Editing a minibinder against a bacterial 8-oxo-dGTP diphosphatase

Target sequence: MAEKTIIQVAAGLIKKDQRYLITKRPAGVHLAGFWEFPGGKRETGESLEECLQRELKEELGIDITHGSPFHMIRHEYPEKLVELHFFCCTIQSGEPQALGCEEWRWVTPKELTEFEFPPADRPIIDMLQQQSERNKQDARNGQTTRPQPKSKPEA

Starting binder: MLSPEERLEKLRKLFEEGGGAAELKKELAELMEMVKDNPEARQKGEHIIFLPYYEKAGATPEETLEQIIKDLEAIKEILQQ

Predicted starting complex, target first:
């Protein structure tokens, strides 16, 4: 009889020039002043992708590319199940504006640890940082296979 | 070092009074360390650290605070067993 209600939230990992867009939670909500990845609750009649498009337009005034699924976090409360769906995407048009957040920033994965995120976001932050380190290591491994390393005199 | 009861009361006040992000993040981390070895208490702690998404899922600030208080009281009772 008492099936749990499933509530779906879409969040965007919006990437530009190896940086991600993060937003600061506005006054009047709990954890005001914490940073987060922008997004919001799916409404009846829309897909998660349509939800993300709507939320990012409302919150930041931007249009995004078709997002690709990145990760999903599921959390169970006694009376509801909350699913957080993270999508990797880029800006198709517009520039960020603080329409539904207090502030926004473009940050590298390394810089993410300088911002106060709710603990629930730790897995996503770890994944972005690990992905960034793997990409740097792959680039260095490709360069270390080059036949002509540069040398310079030390001062 | 704060006792469990002192830590829970500090968190309650931070949520009721709107504590700053850095202090809340620190105290939430301390909460999760405090409950890490008690699965029942840990589950209640996880409700609290996930609250930004509870609000994104449509809970009002008042509903969210009520849930926080319930979770903190549950942790207190579990740890007093």
């Amino acid at each position: 009889m008492a099936e749990k209600t499933i509530i779906q939230v879409a969040a965007g990992l919006i990437k530009k020039d190896q940086r991600y867009l993060i937003t600061k939670r506005p006054a009047g909500v709990h954890l005001a002043g914490f940073w987060e990845f922008p997004g919001g609750k799916r409404e009846t009649g829309e897909s998660l992708e349509e939800c993300l498009q709507r939320e990012l337009k409302e919150e930041l005034g931007i249009d995004i590319t078709h997002g690709s699924p990145f990760h999903m976090i599921r959390h169970e409360y006694p009376e509801k199940l909350v699913e957080l769906h993270f999508f990797c995407c880029t800006i198709q048009s517009g520039e960020p504006q603080a329409l539904g957040c207090e502030e926004w920033r473009w940050v590298t994965p390394k810089e993410l640890t300088e911002f106060e995120f709710p603990p629930a976001d730790r897995p996503i932050i770890d994944m972005l940082q690990q992905q960034s380190e793997r990409n740097k290591q792959d680039a260095r491994n490709g360069q270390t296979t080059r036949p002509q390393p540069k040398s310079k005199p030390e001062a | 070092m704060l006792s469990p009861e002192e830590r829970l009361e500090k968190l309650r006040k931070l949520f009721e009074e709107g504590g700053g992000a850095a202090e809340l993040k620190k105290e939430l981390a301390e909460l999760m360390e405090m409950v890490k070895d008690n699965p029942e208490a840990r589950q209640k702690g996880e409700h609290i650290i996930f609250l930004p998404y509870y609000e994104k899922a449509g809970a009002t600030p008042e509903e969210t605070l009520e849930q926080i208080i319930k979770d903190l009281e549950a942790i207190k009772e579990i740890l007093q067993q």

The site combined a hydrophobic patch on the target (Leu31, Phe34, Pro118, Pro119) with a strand surface bearing Ile7, Val9, Ile73, His75, Tyr77, Val82 and Leu84. Polar partners included target Arg25, His30, Glu36, Glu116 and Asp121. The binder laid its second helix against the patch, its third across both surfaces and its fourth beside target His30.

All structures and binding outcomes here came from computation, not from experiments. Each mutant was built from, and compared with, the best design so far, called the reference. Every edit was in the binder.

1. Alanine 21 to leucine, leucine 65 to glutamine and isoleucine 68 to histidine were together predicted to diminish binding. Leu21 added packing against target Gly33, but the fourth helix loosened: Gln65 only grazed target His30, His68 made no lasting contact, and binder Pro61 lost its backbone hydrogen bond to His30. That histidine may have been better served by nonpolar neighbours.

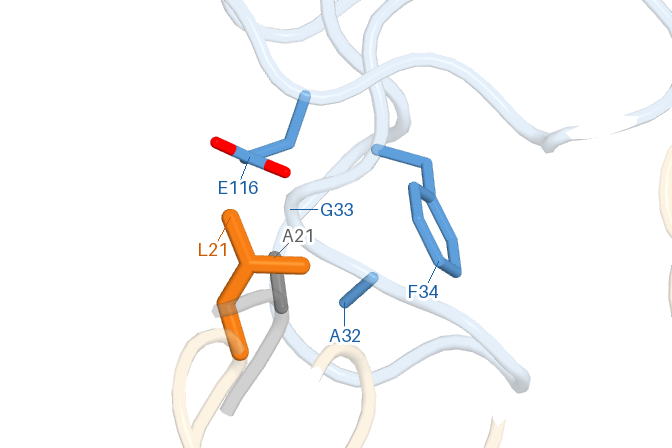
Alanine 21 to leucine near target Gly33, Phe34 and Glu116, with the old side chain gray, the new one orange and target residues blue. In every panel, a dashed line is a polar contact in that particular model; the discussion ignores those that don't recur across predictions.

2. Phenylalanine 15 to tyrosine, alanine 21 to leucine and proline 61 to glutamate made a far poorer predicted binder, with no reliable pose. Phe15 had rested on target Leu31, and Pro61 had hydrogen-bonded to target His30. Since Leu21 had docked in mutant 1, suspicion fell on the two more polar replacements, or on the combination.

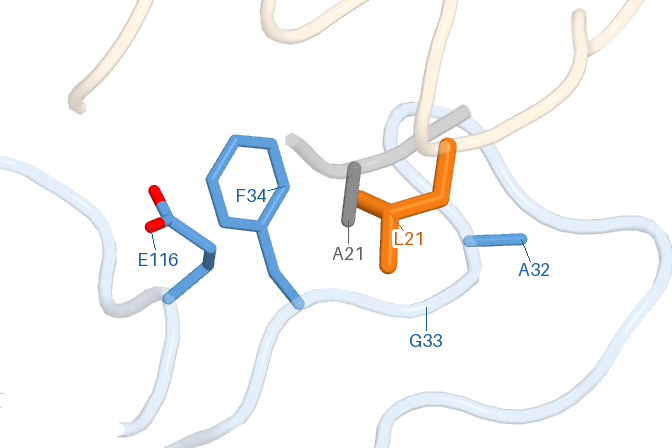
Alanine 21 to leucine beside target Ala32, Gly33, Phe34 and Glu116.

3. With glutamate 46 to methionine, glutamate 55 to valine, lysine 56 to glutamine and leucine 65 to glutamate, the mutant ranked lower. Val55 could not reproduce the salt bridge to target Arg25 or the hydrogen bond to the His30 backbone, and Glu65 lost touch with His30. Gln56 kept target Val9 but dropped the bonds to Glu36 and Gly39, while Met46 stayed marginal. New backbone bonds to target Tyr77 apparently did not compensate.

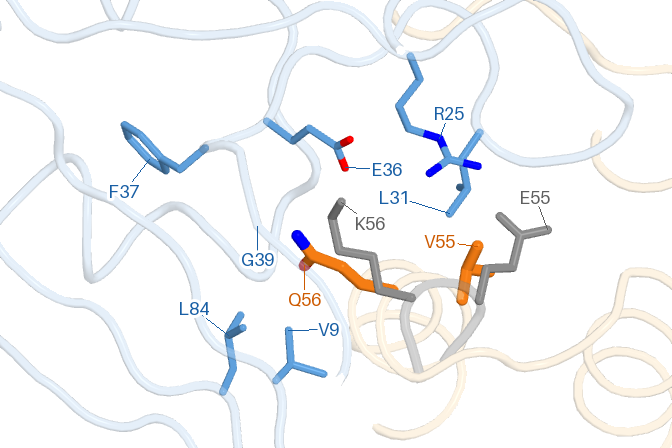
Lysine 56 to glutamine and glutamate 55 to valine, with target Val9, Arg25, Leu31 and Glu36.

4. Leucine 24 to methionine, histidine 47 to glutamate and glycine 58 to tryptophan were predicted to be harmful. Met24 retained target Leu31 and Phe34, Glu47 kept Tyr77 and added His75, and Trp58, in a binder loop, reached target Lys80. Binder Phe50 left target Val82, but otherwise the contacts offered little explanation.

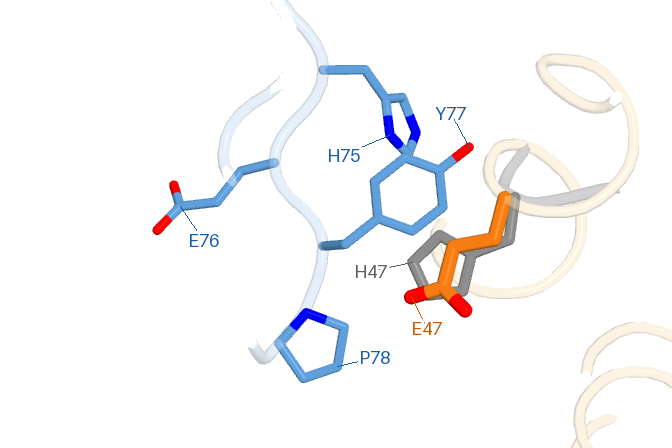
Histidine 47 to glutamate beside target His75, Glu76, Tyr77 and Pro78.

5. The mutant carrying lysine 25 to glycine, isoleucine 49 to arginine, glutamate 55 to alanine and alanine 57 to glutamate was far inferior by the score and could not be placed confidently. The edits removed the salt-bridge partners of target Glu116 and Arg25, and put charges where nonpolar side chains had met target Pro119, Ile7 and Val82. Any of these could have been costly.

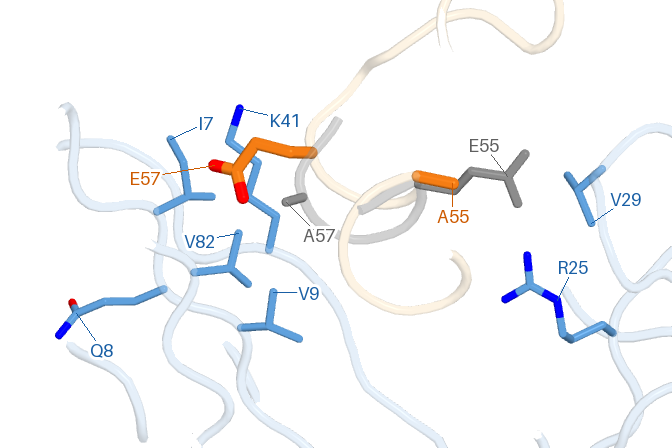
Alanine 57 to glutamate and glutamate 55 to alanine, overlaid on the reference pose near target Ile7, Arg25 and Val82.

6. Leucine 28 to glutamine, isoleucine 49 to leucine and tyrosine 54 to tryptophan gave a poorer predicted binder. Leu49 still covered target Pro119, but Gln28 scarcely reached it, and Trp54 kept target Tyr77 while losing Lys80. An amide was probably a poor match for the nonpolar proline ring.

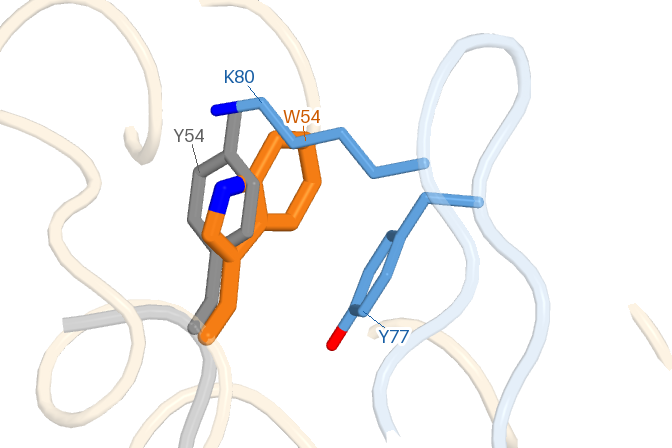
Tyrosine 54 to tryptophan with target Tyr77 and Lys80.

7. After glutamate 46 to isoleucine and alanine 57 to glutamine, the design ranked lower. Ile46 now packed against target His75, and Gln57 traded Val82 packing for a hydrogen bond to target Lys80. However, binder His47 lost its backbone bond to target Tyr77, and binder Tyr53 and Lys56 lost packing. The longer residue at 57 may have nudged the third helix out of place.

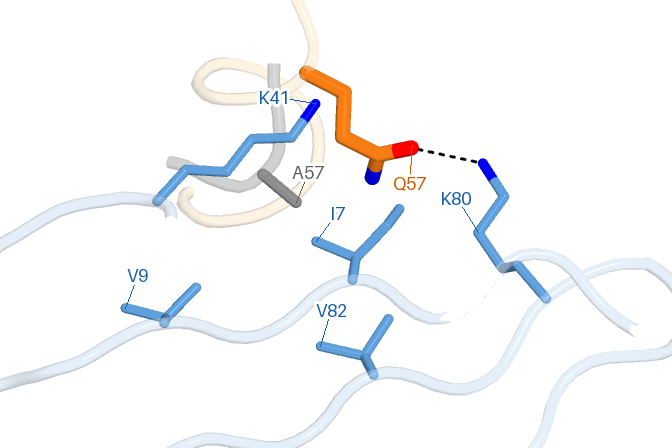
Alanine 57 to glutamine among target Ile7, Lys80 and Val82.

8. Alanine 22 to lysine, leucine 28 to asparagine, phenylalanine 50 to tyrosine and tyrosine 54 to alanine were predicted to diminish binding sharply, leaving the pose uncertain. Phe50 had nestled among target Ile73, His75, Tyr77, Val82, Leu84 and Ala120, where a hydroxyl might have been hard to accommodate. The edits at 28 and 54 also cut back side chains that had covered target Pro119 and Tyr77.

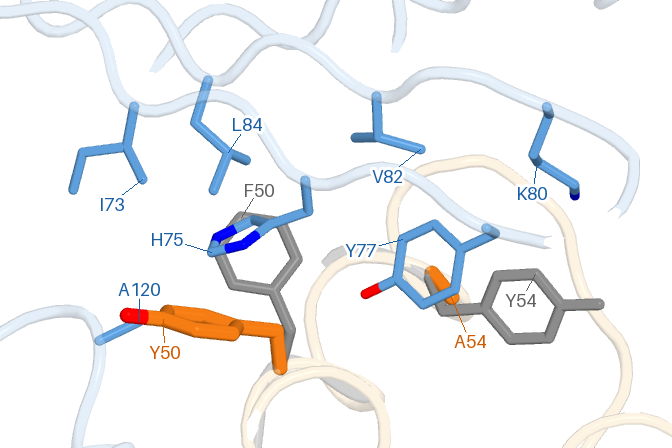
Phenylalanine 50 to tyrosine and tyrosine 54 to alanine, with target Ile73, His75, Tyr77 and Lys80.

9. Combining lysine 25 to aspartate, glutamate 55 to aspartate and alanine 57 to serine was predicted to be very harmful, and no dependable pose emerged. Asp25 put a negative charge where lysine had paired with target Glu116. Asp55 was perhaps too short for target Arg25, and Ser57 brought a hydroxyl to a spot that had faced target Ile7 and Val82.

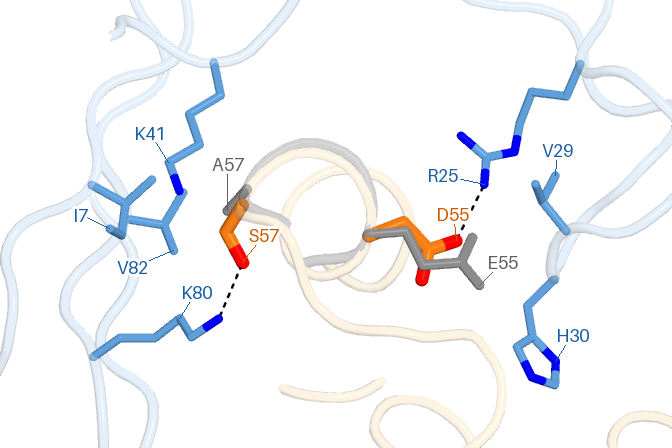
Alanine 57 to serine and glutamate 55 to aspartate near target Ile7, Arg25, His30 and Val82.

10. Alanine 21 to proline, histidine 47 to serine, tyrosine 54 to leucine and alanine 59 to serine were predicted to boost binding. Ser47 kept the backbone bond to target Tyr77 and exchanged packing there for packing and a hydrogen bond with His75. Pro21 added target Gly33, Leu54 held Tyr77 and Lys80 without an aromatic ring, and Ser59 had no stable contact. The new hydrogen bond was a plausible contributor, though untested alone. All four edits entered the reference.

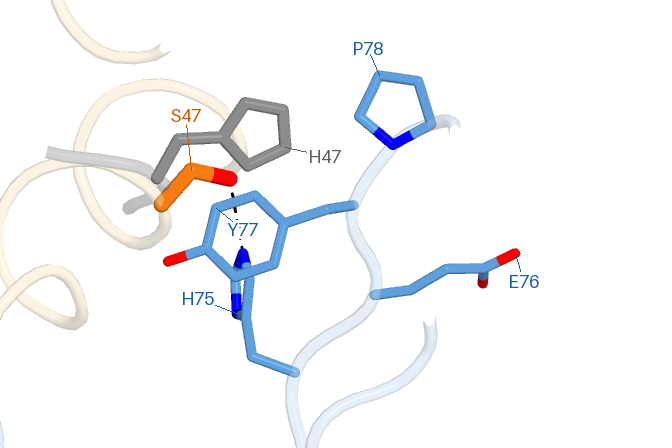
Histidine 47 to serine with target His75, Glu76, Tyr77 and Pro78.

11. Next came alanine 22 to serine, leucine 28 to methionine and serine 47 to asparagine, which ranked higher and became the reference. Flexible Met28 spanned target Leu31 as well as Pro119. Asn47 kept both hydrogen bonds and moved its packing to target Tyr77, while Ser22 merely brushed Glu116. Binder Ile49 and Phe50 gained target Ala120, and Phe50 acquired a backbone bond to Tyr77 while losing packing on it and Val82. Broader nonpolar coverage may have helped.

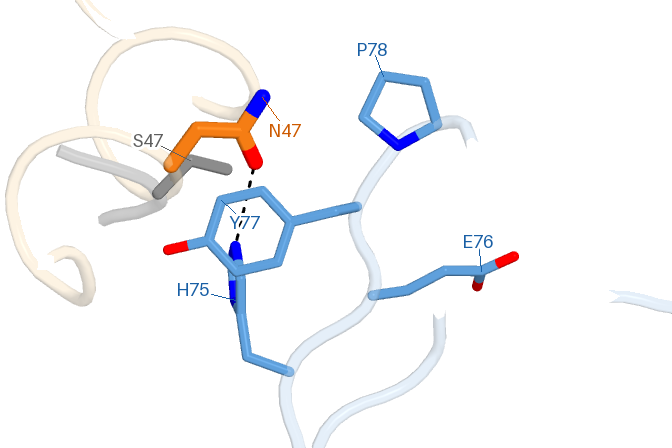
Serine 47 to asparagine with target His75, Glu76, Tyr77 and Pro78.

12. Glutamate 30 to alanine with lysine 56 to alanine was superior by the score, and both edits were carried forward. Binder position 30 had no persistent contact before or after. Ala56 still touched target Val9 but gave up the salt bridge to Glu36 and the hydrogen bond to Gly39. The contacts did not explain the gain; possibly those bonds had not repaid the cost of stripping water from lysine, or alanine steadied the helices.

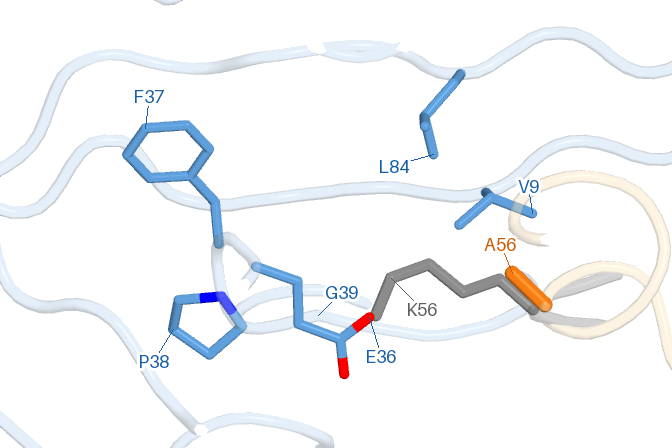
Lysine 56 to alanine near target Val9, Glu36 and Gly39.

13. Phenylalanine 15 to tryptophan with proline 52 to tyrosine ranked much lower. Trp15 packed against target Leu31, and Tyr52 added Arg25 packing and a hydrogen bond to target Glu36. Yet binder Leu24, Met28 and Leu51 all lost Leu31, suggesting that the larger rings had crowded out their neighbours.

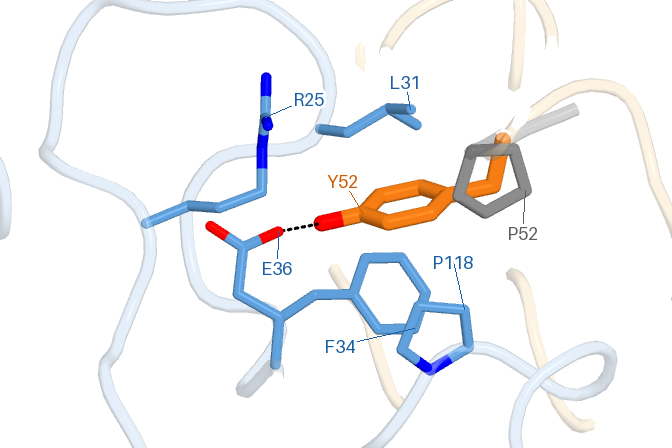
Proline 52 to tyrosine among target Arg25, Leu31, Glu36 and Pro118.

14. Phenylalanine 15 to proline, glutamate 55 to arginine, alanine 56 to leucine and leucine 65 to alanine produced a much poorer predicted binder with no trustworthy pose. Arg55 replaced the partner of target Arg25 with a like charge. Pro15 may also have disrupted the first helix, while Leu56 added bulk by target Val9 and Ala65 shortened a side chain that had covered His30.

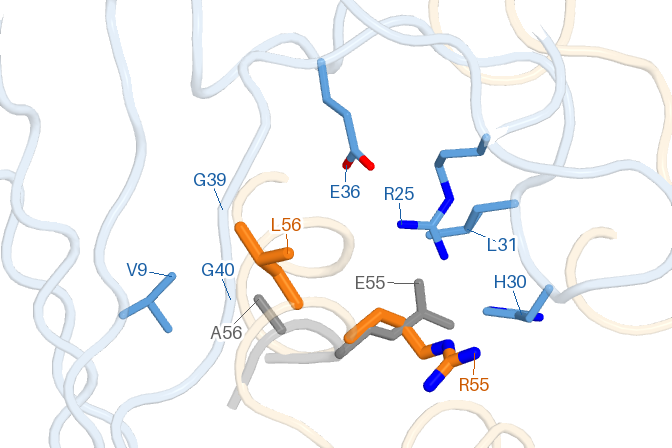
Glutamate 55 to arginine and alanine 56 to leucine, with target Val9, Arg25 and His30.

15. Proline 21 to histidine, leucine 24 to tryptophan, glutamine 67 to methionine and isoleucine 68 to serine were predicted to diminish binding greatly. His21 bonded to the target Ala32 backbone but left Glu116, Met67 kept Tyr77, and Ser68 lost a faint His30 contact. Trp24 extended to target Pro119, while binder Met28 lost both Pro119 and Leu31, and binder Leu51 lost Leu31. As in mutant 13, bulk seemed to displace existing packing.

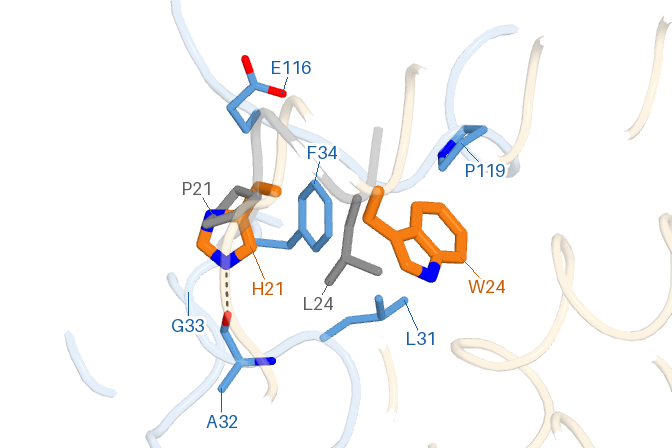
Proline 21 to histidine and leucine 24 to tryptophan by target Leu31, Ala32, Phe34 and Pro119.

16. With glutamine 43 to serine, asparagine 47 to glutamine and proline 52 to asparagine, the mutant ranked far lower and its pose was unresolved. Gln43 had been peripheral. More likely, the extra length at 47 upset the bonds to target His75 and Tyr77, or polar Asn52 fitted poorly against target Leu31 and Pro118.

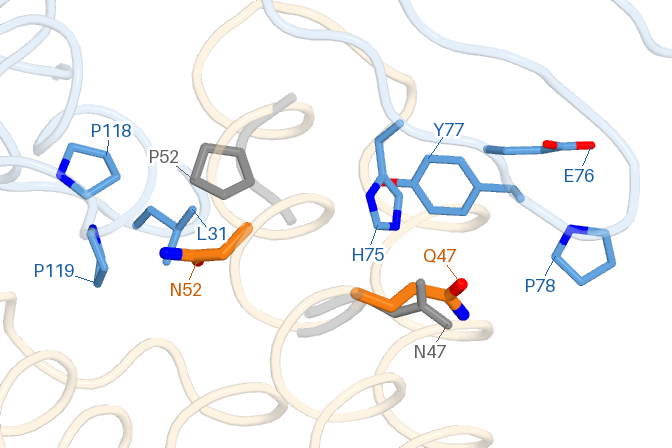
Asparagine 47 to glutamine and proline 52 to asparagine, with target Leu31, His75, Tyr77 and Pro118.

17. Glutamate 46 to arginine and phenylalanine 50 to methionine were predicted to be harmless, scoring about level with the reference, which was retained. Arg46 only skimmed target His75, as glutamate had. Met50 lost target Ile73 but preserved His75, Ala120 and the Tyr77 backbone bond, so an aromatic ring appeared dispensable here.

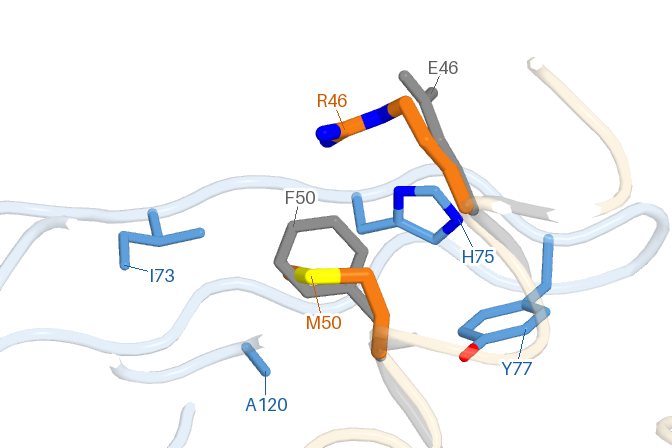
Phenylalanine 50 to methionine and glutamate 46 to arginine near target Ile73, His75, Tyr77 and Ala120.

The best design was mutant 12, a far better predicted binder than the start, with a confidently modelled interface. It carried Pro21, Ser22, Met28, Ala30, Asn47, Leu54, Ala56 and Ser59.

Final sequence: MLSPEERLEKLRKLFEEGGGPSELKKEMAALMEMVKDNPEARQKGENIIFLPYLEAAGSTPEETLEQIIKDLEAIKEILQQ

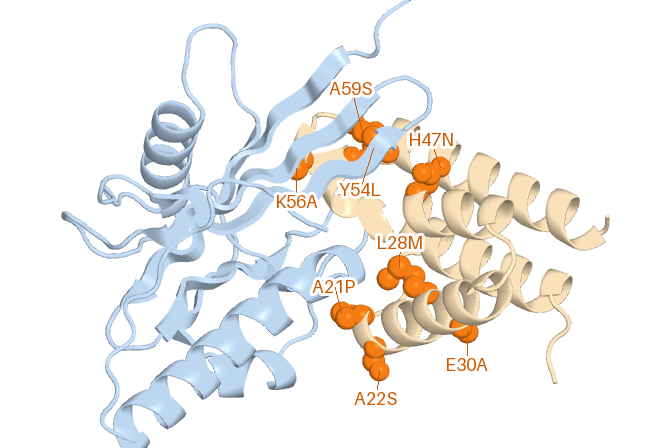
The final complex, with the target pale blue, the binder pale orange and side chains that differ from the start as orange spheres.

Because edits always came in groups, the lessons for single positions remained inferences. The predictions favored moderately sized nonpolar side chains over target Leu31, Phe34, Pro118 and Pro119, supplied by binder Pro21, Leu24, Met28, Ile49, Leu51 and Pro52. Along the strands, they favored phenylalanine or methionine at binder position 50, leucine at 54 and small alanines at 56 and 57, with binder Tyr53 covering target Ile73 and Leu84 and hydrogen-bonding to Asp121.

The favored polar anchors were a short hydrogen-bonding residue at binder position 47 for target His75, Lys25 for target Glu116, and Glu55 for target Arg25 and the His30 backbone. Binder Pro61, Thr64 and Leu65 completed the hold on His30, whereas a salt bridge to target Glu36 was unnecessary. The predictions argued against larger rings around target Leu31, polar replacements at binder positions 28, 57 and 65, reversed charges at 25 or 55, and new contacts that came at the expense of neighbouring packing.